# A nanobody against a nucleotidyltransferase domain

Picture an aspartate on a loop, just where the chain turns into a helix. It marks one edge of our site on a polymerase beta nucleotidyltransferase domain-containing protein from Pseudonocardiales. Every structure and binding effect we discuss comes from computation, with nothing measured.

Here is the target, possibly one domain of the full protein: MTPQEKIAAQMHGHPAMAGVQVLALHGSRARGDGGAASDWDFAVLTDGSTDLVGLSTALTIVLGTDAVDLVDLRRASALLRYRAARDGVVLVERGAGAFREFQLEAVQFWCDAGPVIRAAQDDVLAALG

And here is the starting nanobody: QVQLVESGGGLVQAGGSLRLSCGASGTSDGIEVDGWYRQASGKQRELVASITSDGGALYADSVKGRFTISRDNAKNTVYLQMNSLKPEDTAVYYCKALGFGPAGTIKYWGQGTQVTVSS

Backbone model:
């Protein structure tokens, strides 16, 4: 059983998953280019009621390591949301299509916001000039 | 800045008990103390016990039945009751807290409190 399959099996129905719509892996381990010493980067979509400390604790225990990071995608930066949408590997999903809907929204926002963000950055740089 | 304040360590004879506490001080909004780790001389830091905000607890196998973690959410303080102590429990005990920012979880560590169990 792969570590990803173990996490999915142990976290499905776990009490710490209360309020979680999607639990996904992102970062180097999701891309397949992480080593044994790499952090476990998790991303979640929640309904706002989830105990994120409790969820992080549960993941730490399942994995046997404190090298666990957890991000709440509802609160994440546009860049982090985009990267999670690009790289994410779904481990647990409540309701079909929840992660796909997130992916579409995050990519659309990134594409729409990028030119605006760059223009504002250029304005600041020009003012310094 | 958040500071984690640990207390309750010391020297105790085997079979004895100690109670550790850890609270966050300073600007602690959104930061929750969530567990205890320990590090014996020459060894890696290991998880001892963790607790969720609703009181669910998890223990390392080596301490199950002897240690009890609890929390006071109003004080953002976590306690570790250590009973039936053994020389093998000798270590520096660290508390941990979690915060969250746009980049994800942020981990905070205490300075550590020495627990020494004599035979």

Numbering runs sequentially along each chain, without an antibody scheme. That aspartate is the target's Asp51. The site continues along a helix carrying Val53, Thr57 and Ile61, through a loop with Asp66, and into a strand from Ala67 to Asp72. Swaps are always in the binder, and each variant is compared with the template, our best design so far.

## The strand and the Asp51 loop

We begin in CDR3 with T105M and K107F. Thr105 hydrogen-bonds to the target's Asp69 and the backbone of Leu70, and Lys107 to the backbone of Asp66 and Val68. Predicted affinity decreases, so we keep the template. The variant cannot be placed reliably, perhaps because neither new side chain can donate those hydrogen bonds.

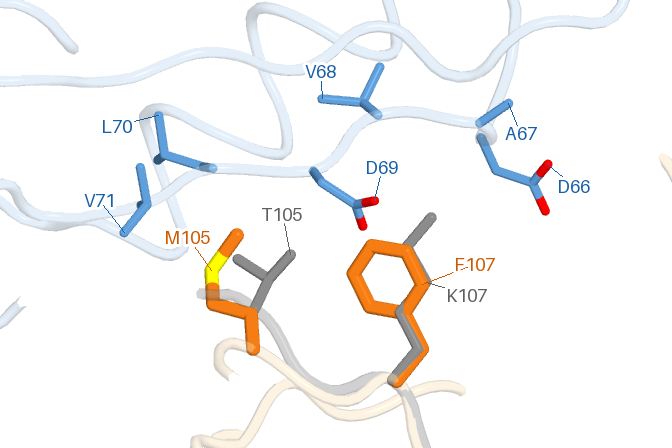
T105M and K107F, laid onto the template's pose beside target residues Asp66 to Val71, with old side chains gray, new ones orange and the target blue. The close-ups each come from a single predicted structure, whose polar contacts are dashed; the text goes by what most predictions agree on, which may be fewer bonds.

Next come E32R and P102G. Glu32, in CDR1, rests against the target's Val53, close to the like charge of Asp51. Pro102, in CDR3, only grazes the target around Arg75. Predicted affinity increases, and this becomes the template. Arg32 keeps Val53 and forms a salt bridge with Asp51. Meanwhile, the binder's Phe100 reaches Arg75, and its Ala103 pairs backbones with Asp72. Turning repulsion into attraction probably helps, though a more flexible CDR3 may contribute.

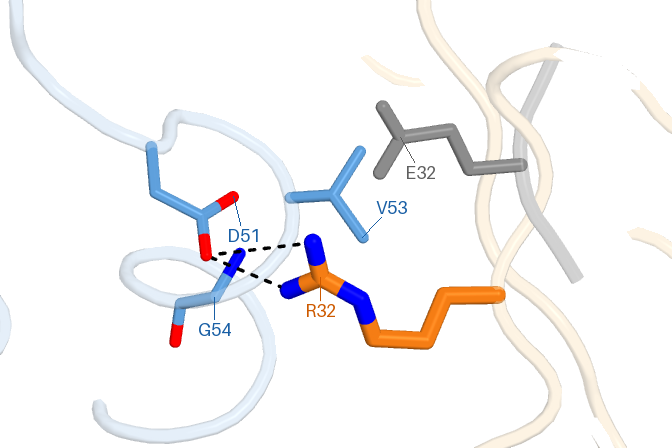
E32R beside the target's Asp51, Val53 and Gly54.

## CDR2 and the helix

Now take S53I. The binder's Ser53 began with a hydrogen bond to Asp51, but has no steady partner in this template. The swap increases predicted affinity, and we carry it forward. Ile53 finds no lasting partner either, so the contacts leave this gain unexplained.

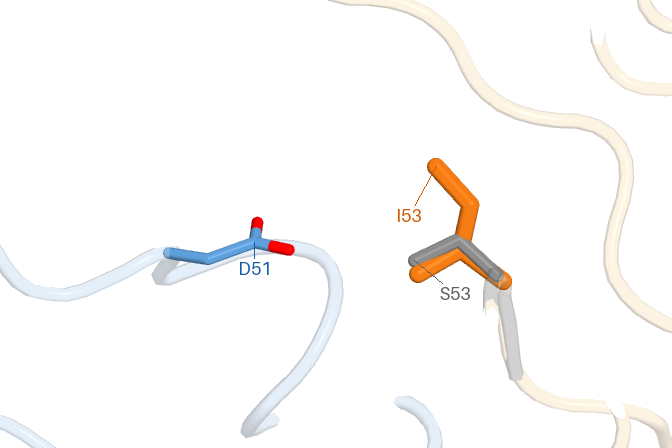
S53I with the target's Asp51.

L58V shortens a CDR2 leucine lying against the target's Ile61. Predicted affinity holds about level, and the leucine stays. Valine still reaches Ile61, suggesting that either side chain can cover it. Elsewhere, the binder's Lys107 loses its bond to Val68.

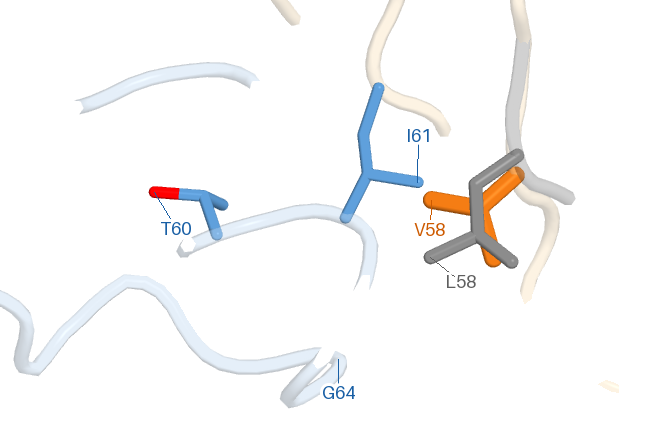
L58V near the target's Thr60, Ile61 and Gly64.

Our next variant combines D54Y, A103P and T105V. Asp54, in CDR2, has no consistent contact. Ala103 pairs with the backbone of the target's Asp72 and touches Arg75 and Ala76, while Thr105 lies along Leu70, hydrogen-bonded to its backbone. We see an increase in predicted affinity and adopt all three.

Tyr54 spreads over the target's His14, Pro15, Ala16 and Gly54 and hydrogen-bonds to Asp51. Pro103 keeps the alanine's contacts and may stiffen the loop. Val105 retains the backbone pairing and nestles against Leu52, Ser56 and Leu70. The added nonpolar contact plausibly outweighs a few losses elsewhere, but we cannot credit any one swap.

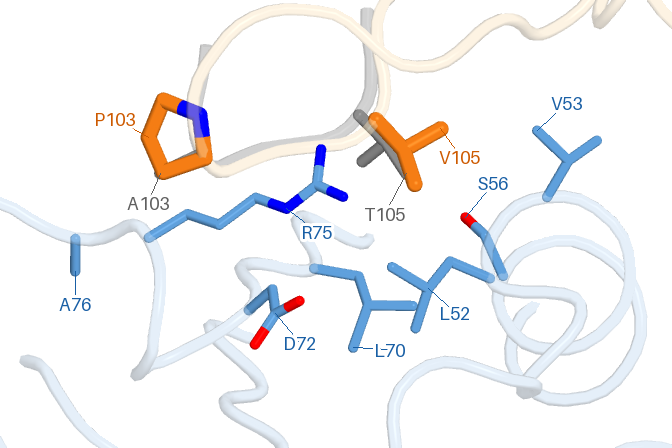
A103P and T105V among the target's Leu52, Ser56, Leu70, Asp72, Arg75 and Ala76.

Consider Y54F with L58S. Tyr54 spans the target's His14 to Ala16, Gly54 and Asp51, and Leu58 now touches both Ile61 and Gly64. Here predicted affinity decreases, and we keep neither swap. Phe54 holds only Pro15, and Ser58 only Ile61. The tyrosine's hydroxyl may anchor its ring, and polar serine may be a poor cover for Ile61.

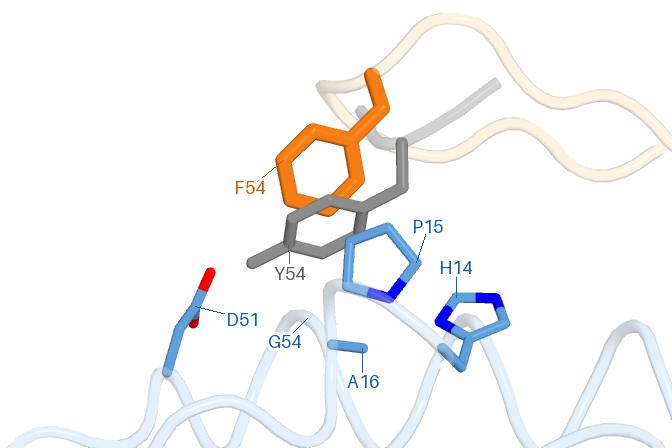
Y54F near the target's His14, Pro15, Ala16, Asp51 and Gly54.

Then we have S50Q and L98A. Ser50, in CDR2, brushes the target's Thr57 and Ile61, while Leu98, in CDR3, sits against Val53. The pair decreases predicted affinity and is dropped. Gln50 reaches Thr57, but Ala98 hardly meets Val53, so lost hydrophobic contact is a likely cost.

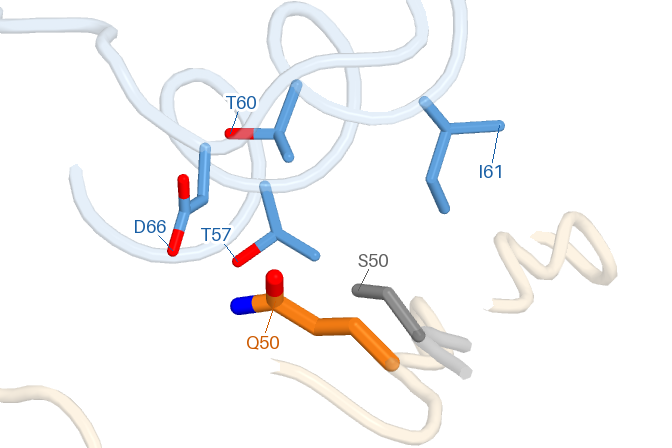
S50Q with the target's Thr57, Thr60, Ile61 and Asp66.

## Around Val53 and Thr57

Staying at the helix, we try D34F and L98I. Asp34, in CDR1, touches and hydrogen-bonds to the target's Thr57, and Leu98 covers Val53. Predicted affinity decreases sharply, and the template stands. No dependable binding arrangement emerges. Phenylalanine cannot make the hydrogen bond, and isoleucine, branching nearer the backbone, may fit differently.

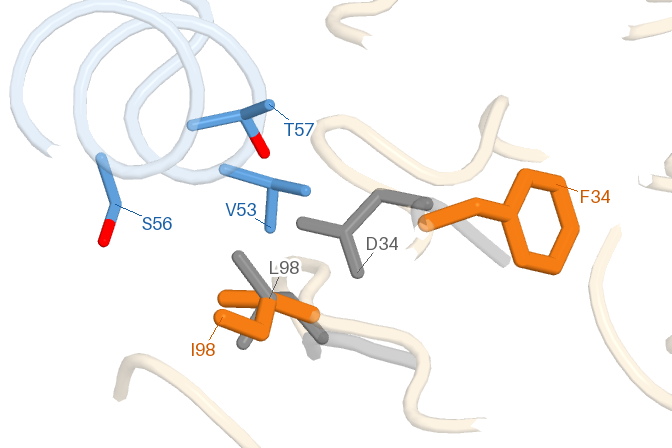
D34F and L98I, laid onto the template's pose by the target's Val53, Ser56 and Thr57.

Another combination is D34N, L98F and G99R. Asp34 and Leu98 meet Thr57 and Val53 as before, and CDR3's Gly99 skims Val53. The decrease in predicted affinity is large, so we discard the variant. Its position on the target is uncertain. Asparagine can still hydrogen-bond, so the trouble could be the lost charge or crowding from the two larger CDR3 residues.

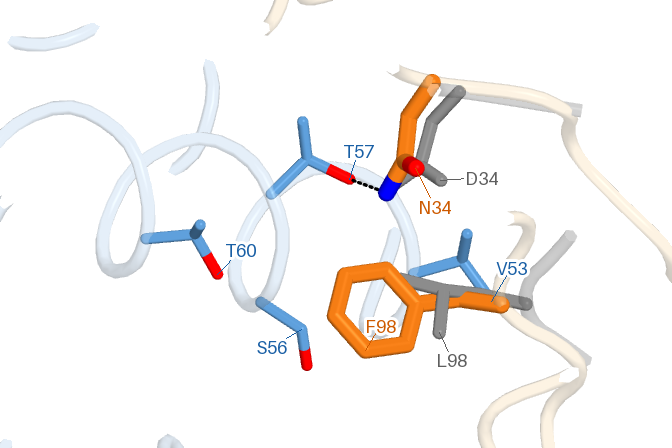
D34N and L98F by the target's Val53, Ser56, Thr57 and Thr60.

G30M and G56V replace peripheral glycines, one in CDR1 just within reach of the target's Val53, the other in CDR2 glancing off Ile61. Predicted affinity decreases, and both glycines stay. The new side chains add no real contact, while the binder's Tyr54 loses His14, Gly54 and its bond to Asp51. Glycine may permit a loop shape that positions the tyrosine.

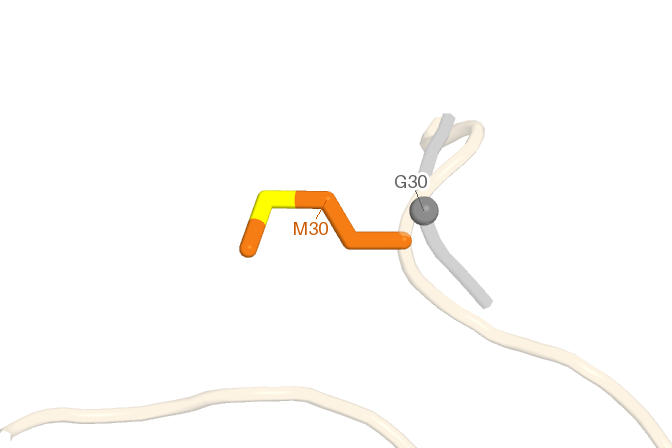
G30M, with no target residue near enough to be drawn.

D34Y with Y54I changes the aspartate bonded to the target's Thr57 and the tyrosine spanning Pro15 and Asp51. This brings a steep decrease in predicted affinity, and we retain the template. The model offers no trustworthy complex. Tyrosine may be too bulky at 34, and isoleucine at 54 has neither ring nor hydroxyl.

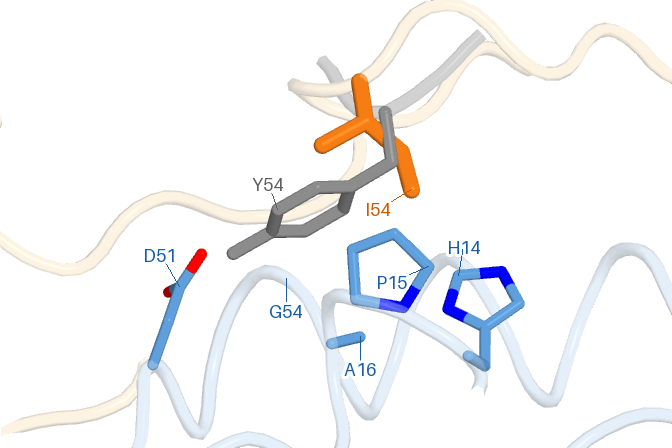
Y54I, laid onto the template's pose near the target's His14, Pro15, Ala16 and Asp51.

## CDR3 and CDR1 between strand and helix

K107R alters the lysine that hydrogen-bonds to the backbone of the target's Asp66. Predicted affinity is essentially unchanged, so lysine remains. Arginine keeps that bond, adds one to Val68 and forms a salt bridge with Asp69. Notice that extra polar contacts need not pay, perhaps because the groups must shed water to make them.

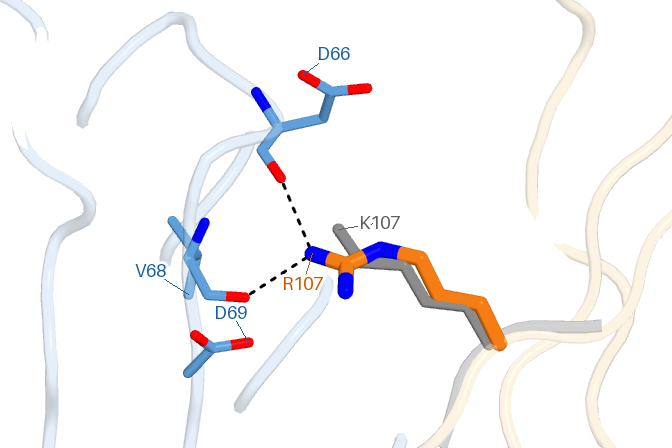
K107R with the target's Asp66, Val68 and Asp69.

With L98H and G99D, we return to the leucine covering the target's Val53 and the glycine skimming it. Predicted affinity decreases heavily, and neither swap is kept. We get no reliable placement. Polar groups probably suit this hydrophobic spot poorly, although losing glycine could also distort the loop.

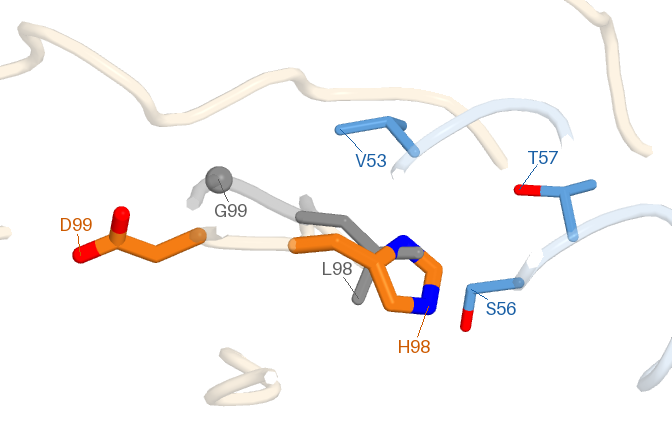
L98H and G99D near the target's Val53, Ser56 and Thr57.

Now L58V is paired with G104R. Leu58 touches the target's Ile61 and Gly64, while CDR3's Gly104 has only faint contact with Leu70 and Val71. Together they increase predicted affinity, giving us a new template. Val58 keeps Ile61, and the binder's framework Leu47 takes over Gly64. Arg104 forms a salt bridge with Asp69 and lies against Val71, which Pro103 now reaches too. Since L58V alone was neutral on an earlier template, the arginine is the likelier contributor.

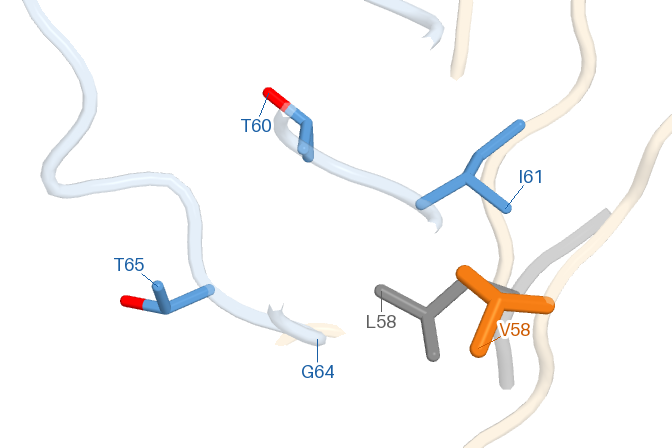
L58V beside the target's Thr60, Ile61, Gly64 and Thr65.

In CDR1, we try G30T and R32G. Gly30 grazes the target's Val53, while Arg32 leans on it and pairs with Asp51. A large decrease in predicted affinity follows, and the template is kept. Both new residues only brush Val53, and the salt bridge is gone. That loss is a plausible cause, though replacing Gly30 may also cost something.

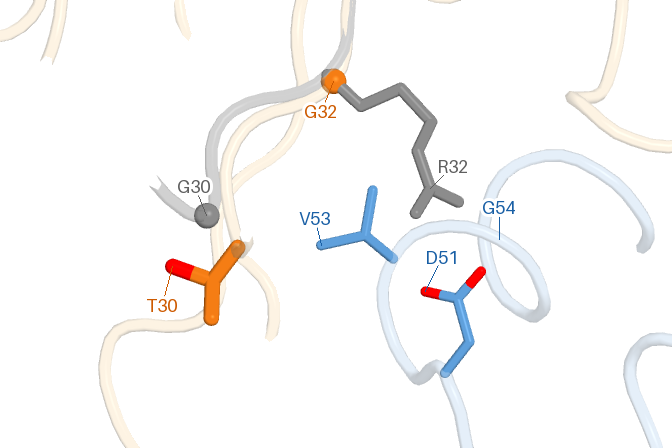
G30T and R32G near the target's Asp51, Val53 and Gly54.

## What this surface asks for

The best design overall carries E32R, S53I, D54Y, L58V, P102G, A103P, G104R and T105V. Its modelled interface is confident, and its predicted affinity is far above the start's.

Here is its sequence: QVQLVESGGGLVQAGGSLRLSCGASGTSDGIRVDGWYRQASGKQRELVASITIYGGAVYADSVKGRFTISRDNAKNTVYLQMNSLKPEDTAVYYCKALGFGGPRVIKYWGQGTQVTVSS

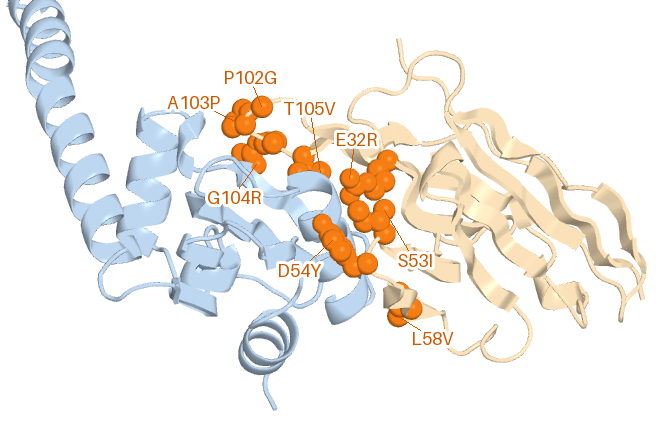
The final complex, with the target pale blue, the binder pale orange and side chains that differ from the start as orange spheres.

The predictions favor meeting the target's Asp51 with arginine at binder position 32 and tyrosine at 54, whose ring also covers Pro15. Along the helix, they favor Leu98 on Val53, Asp34 bonded to Thr57, and leucine or valine at 58 on Ile61. At the strand, they favor Pro103 and Val105 pairing backbones with Asp72 and Leu70, Arg104 reaching Asp69 and Val71, and lysine or arginine at 107. Phe100 adds cover over Leu52 and Arg75.

They disfavor an acid at 32, and variants that replace Asp34, Leu98, Tyr54 or the glycines at 30, 56 and 99. Those swaps all came in combinations, so treat each individual preference as an inference.